Side-chain preferences of a minibinder against a bacterial plasmid stabilization protein

The target is a plasmid stabilization protein from bacteria.

Target sequence: MYKIFPYKKAVKYYESLDDKTAKRVNNAIEAISKNPFEGAHIKRLRGTHEGKYRYAVGDLRIVYRVNAEDKTILIEAIGPRGDIYK

Starting minibinder sequence: MTEEEKYKEAARQFYMEYLIEQRKKMVEILKKYSSKLSSKQIKKLRKELNKVKRKRGSKMLKNPELVSTKKGQKKFQKEVAKELERIVKKAANQ

Structure prediction before any mutation:
Amino acid sequence: MYKIFPYKKAVKYYESLDDKTAKRVNNAIEAISKNPFEGAHIKRLRGTHEGKYRYAVGDLRIVYRVNAEDKTILIEAIGPRGDIYK
Amino acid sequence: MTEEEKYKEAARQFYMEYLIEQRKKMVEILKKYSSKLSSKQIKKLRKELNKVKRKRGSKMLKNPELVSTKKGQKKFQKEVAKELERIVKKAANQ
């Protein structure tokens, strides 16, 4: 399983979630940590976000990078799909 | 990087793990007692569990050195678990 390293803004956003939404995000983080590269909710990003991935949780997105050498997932942001890539 | 900055970074990683785990534990506890307690008792239990989550979370953020090592993290988790156990036991006896 991969270790999770969250950026400050990702922690702040997660902290703000209600318990129902947080449960869905928890399940997503667990899925990412088991296999960060493939899954129905995972898409590899292109362009200015090349080398990053996103995991879709309803209207939310988890944007992350993978450091395979250290087996670490860098969670850069969690937020609404319209705002997450800014 | 200063030692204070290293403590804050380590605490941030542990804090997110802590929030995730506490929310999972709360779901499990409330599910376990959902048929044994009244609606009013469940609502009170949820409030008490959330209060511990916030209080202990704030303590570690204000005092990041407490969770900067694995030993400190384990001690913190143990203290939280004991506090949750007291809350659940009290709720079950009312």

All structures and effects on binding described here are computed predictions rather than measurements.

The first mutant, K24→S, ranks about the same as the starting design, which remains the reference. In the binder's first helix, K24 only grazes target N26 and E30, and serine keeps a faint contact with N26. The long, charged side chain appears to contribute little here.

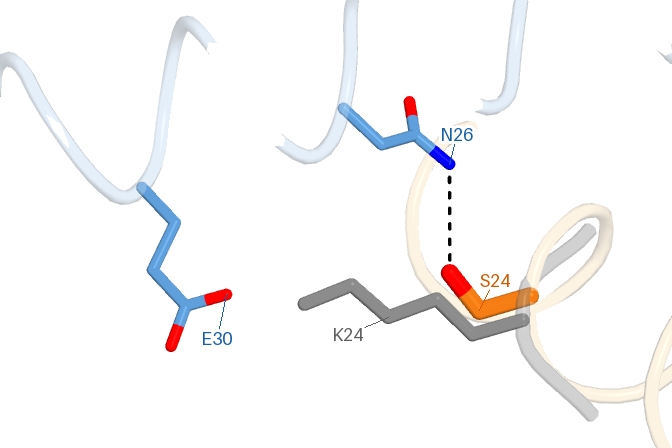
K24→S beside target N26 and E30, with the old side chain in gray, the new one in orange and target residues in blue. Each close-up shows one of several predicted models, with close polar atoms joined by dashes; the description keeps to bonds found in a majority of the models.

R23→M, at the neighbouring position, is predicted to bind more weakly. The arginine lies against target Y14 and A22, hydrogen-bonds to the backbone of target L17 and forms a salt bridge with target D19. Methionine has neither the charge nor the hydrogen-bond donors for these polar interactions, which plausibly explains the decline, although the mutant cannot be placed reliably enough to read its contacts.

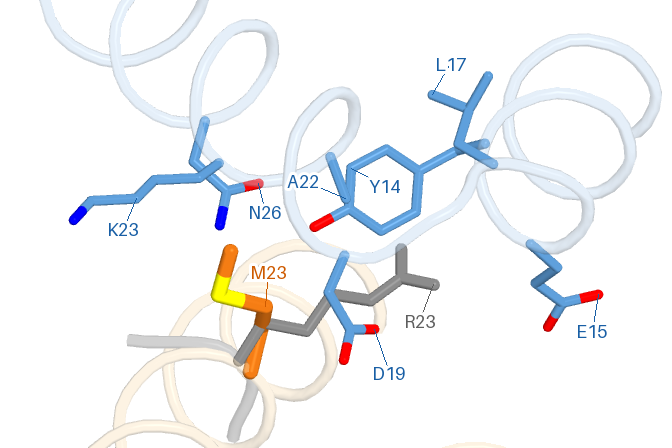
R23→M with surrounding target residues, including Y14, L17, D19 and A22.

E9→K, earlier in the first helix, ranks better and becomes the reference. Whereas the glutamate rests against target F5, the lysine meets D70 in a target loop, where a positive charge probably suits the acidic side chain. Nearby binder residues shift as well. R12 gains contact with target F5, both R12 and Y15 leave target V11, and Q13 trades its hydrogen bond to the target I4 backbone for one to T72 while also reaching K3.

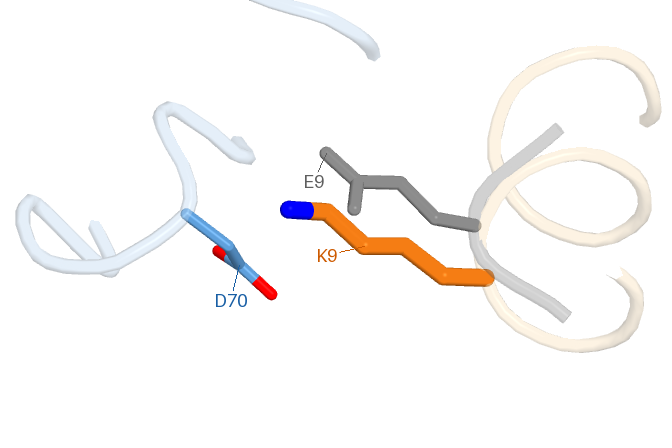
E9→K and target D70, with the old binder laid onto the new pose.

Added to this reference, S58→D is predicted to boost binding greatly and is carried forward. The serine, in the binder's second helix, has no consistent partner on the target. The aspartate just reaches target K8, while binder M16 loses contact with target Y14. Attraction between the new carboxylate and the lysine may contribute, but so marginal a contact does not account for the size of the gain.

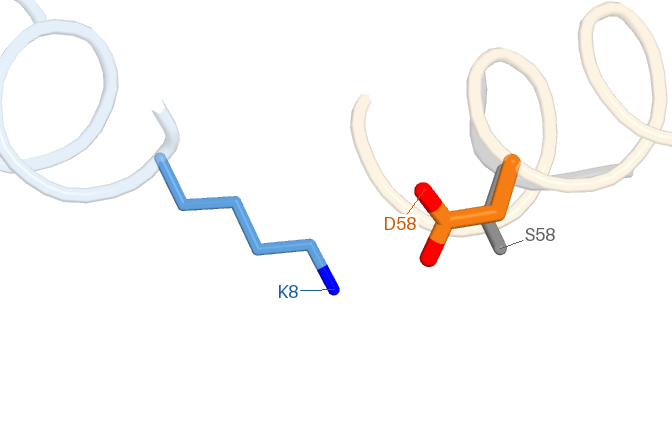
S58→D shown with target K8.

The V27→Y mutant ranks far worse than the reference, which now carries E9→K + S58→D. The valine, in the first helix, only brushes target D19, whereas the tyrosine sits firmly against it. Closer contact is not necessarily favourable: D19 is the salt-bridge partner of binder R23, and a bulky ring may crowd the carboxylate or screen it from water.

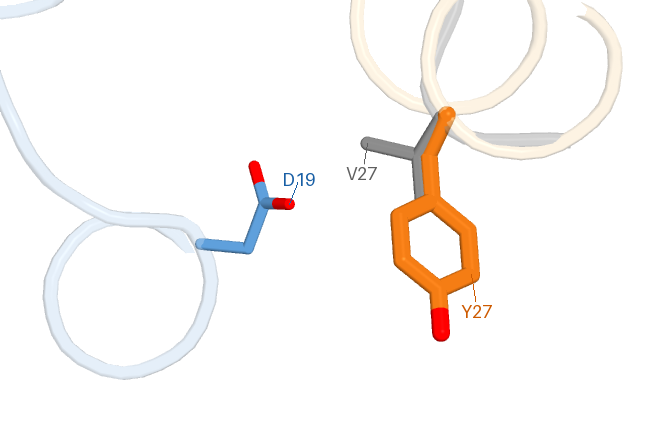
V27→Y next to target D19.

With R23→Y, predicted affinity is much lower. In the reference, the arginine hydrogen-bonds to the backbone of target Y14 and L17, lies against Y14 and A22, and pairs with the charge of D19. Tyrosine contacts target D19 and A22 and bonds to the D19 backbone, but gives up the salt bridge and the original hydrogen bonds. Farther away, binder K9 and Q13 lose contacts with target D70, and Q13 with T72, suggesting that the substitution disturbs how the whole helix sits.

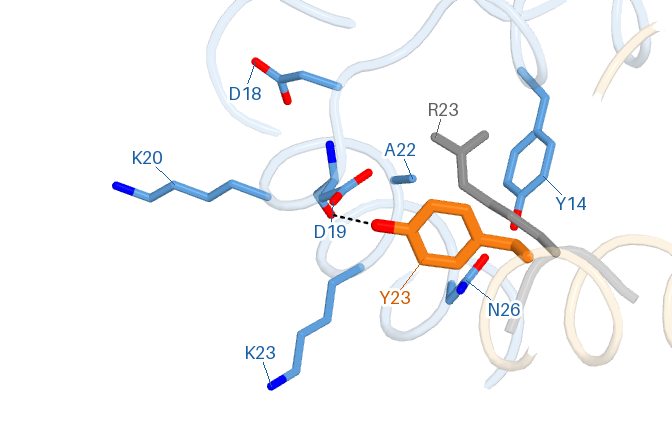
R23→Y among target residues that include Y14, D19 and A22.

K9→S is predicted to diminish binding sharply. The reference lysine lies against target D70 and forms a salt bridge with it, while serine makes no lasting contact with the target. Taken with the earlier comparison to glutamate, this suggests that lysine does more than remove a negative charge, since its own reach and positive charge seem to be needed to engage the loop.

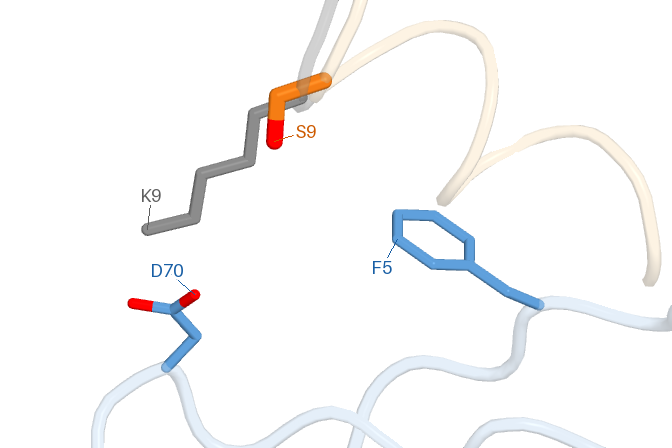
K9→S with target F5 and D70.

In the second helix, N50→F ranks far worse. The asparagine rests against target E15, which the larger phenylalanine hardly reaches. Binder Y15 also loses contact with target F5, although binder M16 regains target Y14. A hydrophobic ring is probably a poor replacement for a compact polar amide beside a charged glutamate.

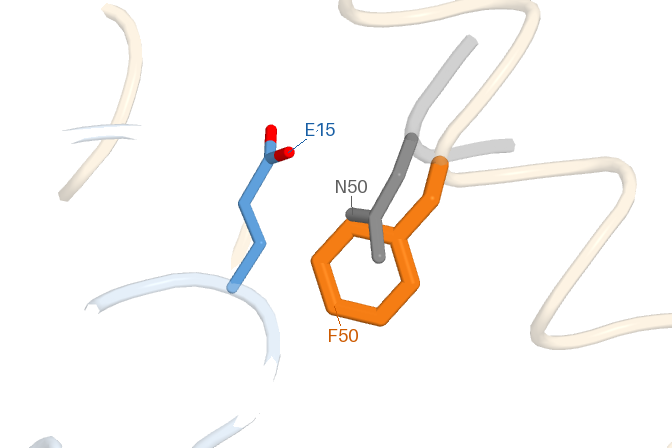
N50→F beside target E15.

The R23→K mutant is predicted to bind much more weakly. Lysine preserves the positive charge, the contacts with target Y14 and A22, and the hydrogen bond to the target L17 backbone. It lacks the bond to the Y14 backbone and the salt bridge with D19, and binder Q13, Y15 and N50 lose contacts too. Charge alone therefore seems insufficient. The broad guanidinium group of arginine can serve several acceptors in an arrangement that the amine of lysine apparently cannot reproduce.

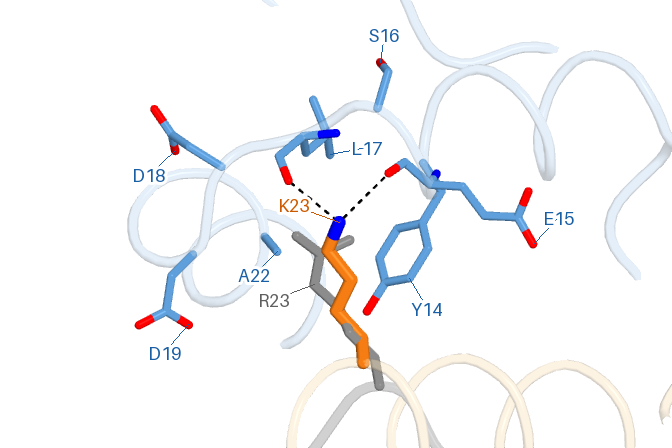
R23→K with the target segment from Y14 to D19, and A22.

R12→A, in the first helix, lowers predicted affinity substantially. Both the arginine and the alanine contact target F5, so the identity of the partner does not explain the difference. One possibility is that a long side chain covers much more of the aromatic ring than a methyl group can.

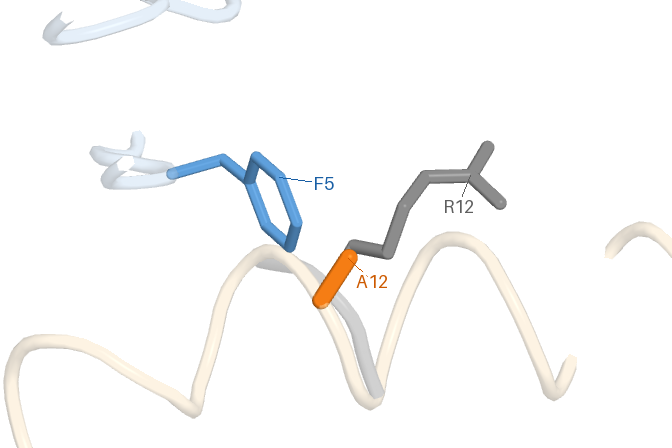
R12→A shown with target F5.

L19→Y leaves predicted binding essentially unchanged, and the reference keeps its leucine. Either side chain at this first-helix position lies against target V11. Around it, binder I20 gains target I29, binder R54 moves from target E15 to K12, and binder Q13 loses its hydrogen bond to target T72. The site appears to have room for a ring, with the gains and losses roughly cancelling.

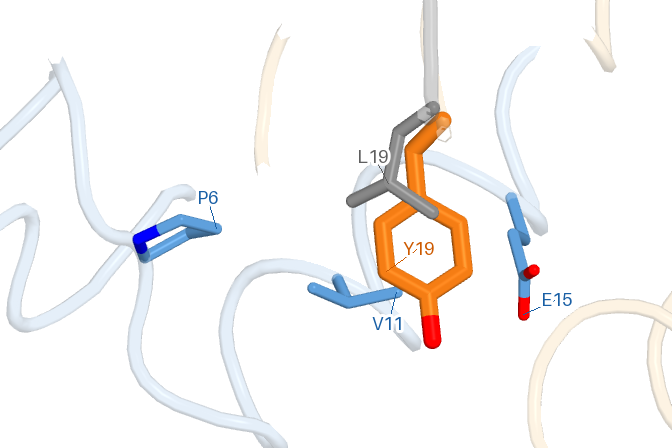
L19→Y with target P6, V11 and E15.

At the same position, L19→A is predicted to bind far worse. Alanine only skims target V11 and Y14, where leucine sits snugly against V11. Binder Y15 and M16 pick up contacts with target V11 and Y14, respectively, while binder K9 and Q13 lose contacts around target D70 and T72. Since tyrosine is tolerated, the likely requirement is enough hydrophobic bulk to fill the space over V11.

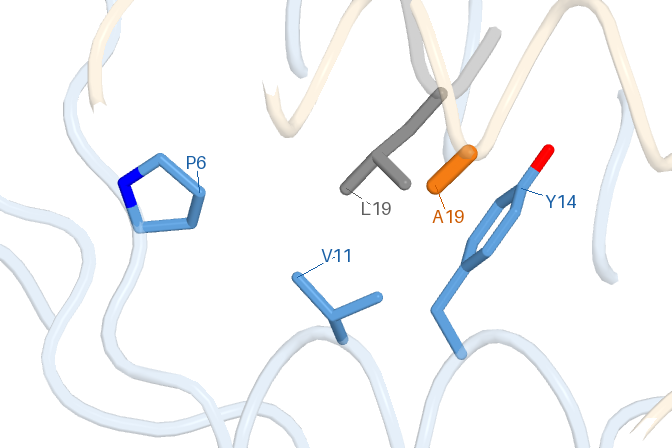
L19→A with target P6, V11 and Y14.

Q13→D is predicted to bind more tightly, and it joins E9→K + S58→D in the reference. The glutamine, in the first helix, contacts target K3 and hydrogen-bonds to target T72 and the D70 backbone. Aspartate retains only the K3 contact, while binder L61 in the second helix comes to rest against target F5. A negative charge near K3 and the added hydrophobic contact may outweigh the lost hydrogen bonds, although no salt bridge to K3 is modelled.

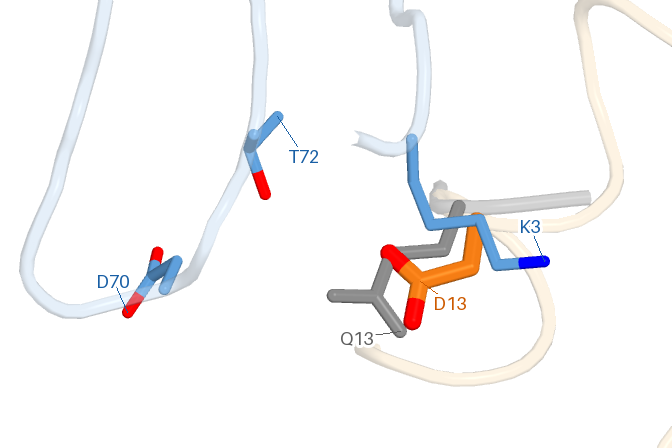
Q13→D with target K3, D70 and T72.

Against this reference, I20→H ranks far worse. The isoleucine, in the first helix, leans on target N26. Histidine instead hydrogen-bonds to that residue, and binder M16 loses contact with target I29. The new polar bond seems to be poor compensation for the nonpolar fit lost along this target helix.

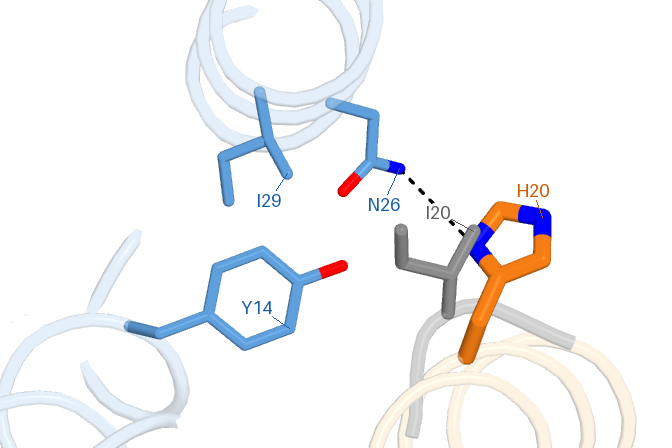
I20→H with target Y14, N26 and I29.

R23→Y, now made in the reference that includes Q13→D, is again predicted to bind far more weakly. This time the tyrosine touches target Y14, D19 and A22 and hydrogen-bonds to both the backbone and the side chain of D19. Binder N50 gains a bond to the target E15 backbone, while binder K9 and R54 lose close contact with target D70 and E15, respectively. Even a well-connected tyrosine apparently cannot replace the arginine's salt bridge and its bonds to the backbone of target Y14 and L17.

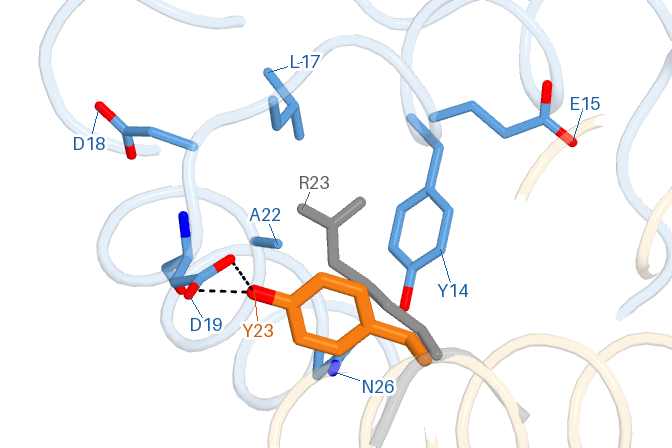
R23→Y with nearby target residues, including Y14, L17, D19 and A22.

Predicted affinity is lower for N50→E. Like the asparagine, the glutamate lies against target E15, but it brings a negative charge close to that acidic residue, and binder R54 no longer rests against E15. Repulsion is the likely cost. Of the residues compared at this position, the small neutral amide seems to suit E15 better than either an acid or an aromatic ring.

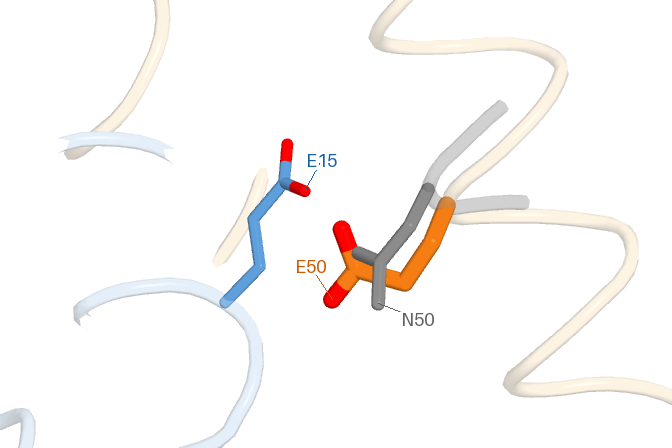
N50→E beside target E15.

The R12→M mutant ranks level with the reference, so arginine is retained. Methionine contacts target F5 just as arginine does. Set beside the large predicted loss with alanine, this result implies that the position depends on a side chain long enough to cover the ring, with the positive charge being dispensable.

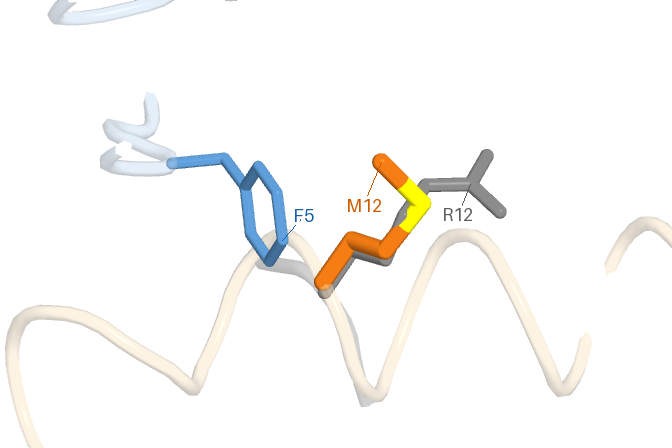
R12→M next to target F5.

K6→R makes no appreciable difference to predicted binding and is not kept. Neither residue, near the start of the first helix, holds a contact with the target, and the exchange preserves the charge, so there is little reason for the interface to respond.

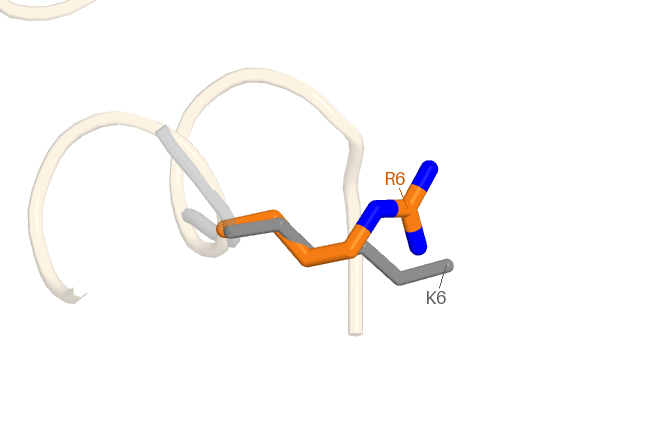
K6→R, with no target residue close enough to be drawn.

The best design of the series is E9→K + Q13→D + S58→D, which ranks far better than the starting design and has a confidently predicted interface.

Its sequence is: MTEEEKYKKAARDFYMEYLIEQRKKMVEILKKYSSKLSSKQIKKLRKELNKVKRKRGDKMLKNPELVSTKKGQKKFQKEVAKELERIVKKAANQ

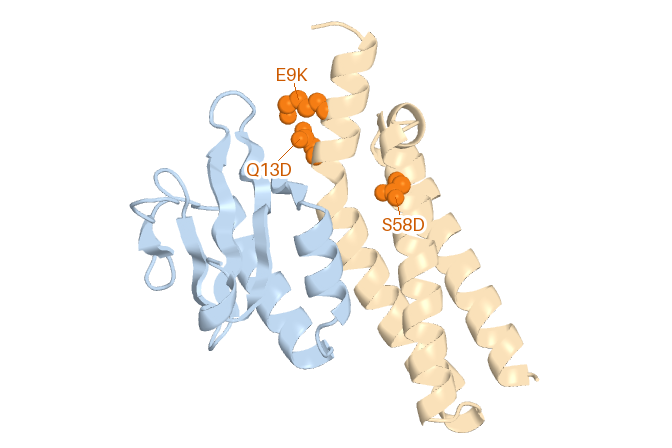
The whole final complex, with the target in pale blue, the binder in pale orange and the side chains that differ from the start as orange spheres.

The predictions favour a binder whose first helix carries most of the interface, with a basic residue toward each end of the contact region. At binder position 23 they prefer arginine, which pairs with target D19 and bonds to the backbone of target Y14 and L17. At position 9 they prefer a lysine that reaches target D70. Between these, they favour a long side chain such as arginine or methionine at position 12 over target F5, aspartate at 13 near target K3, a bulky residue such as leucine or tyrosine at 19 against target V11, and isoleucine over histidine at 20 beside target N26. Binder Y15 and M16, which are not varied, complete the modelled hydrophobic surface against target I4, F5, P6 and I29.

On the second helix, the predictions favour aspartate at position 58, near target K8, and neutral asparagine at 50, beside target E15. In the final model, binder R46 and R54 add salt bridges to target D19 and E15, respectively, and binder L61 meets target F5, although no mutant tests these roles. The changes to avoid are replacing binder R23, even with lysine, cutting positions 9, 12 or 19 back to small residues, placing an aromatic ring at 27 or 50, and setting a negative charge against target E15. The mutations examined at binder positions 6 and 24 have little effect on predicted binding.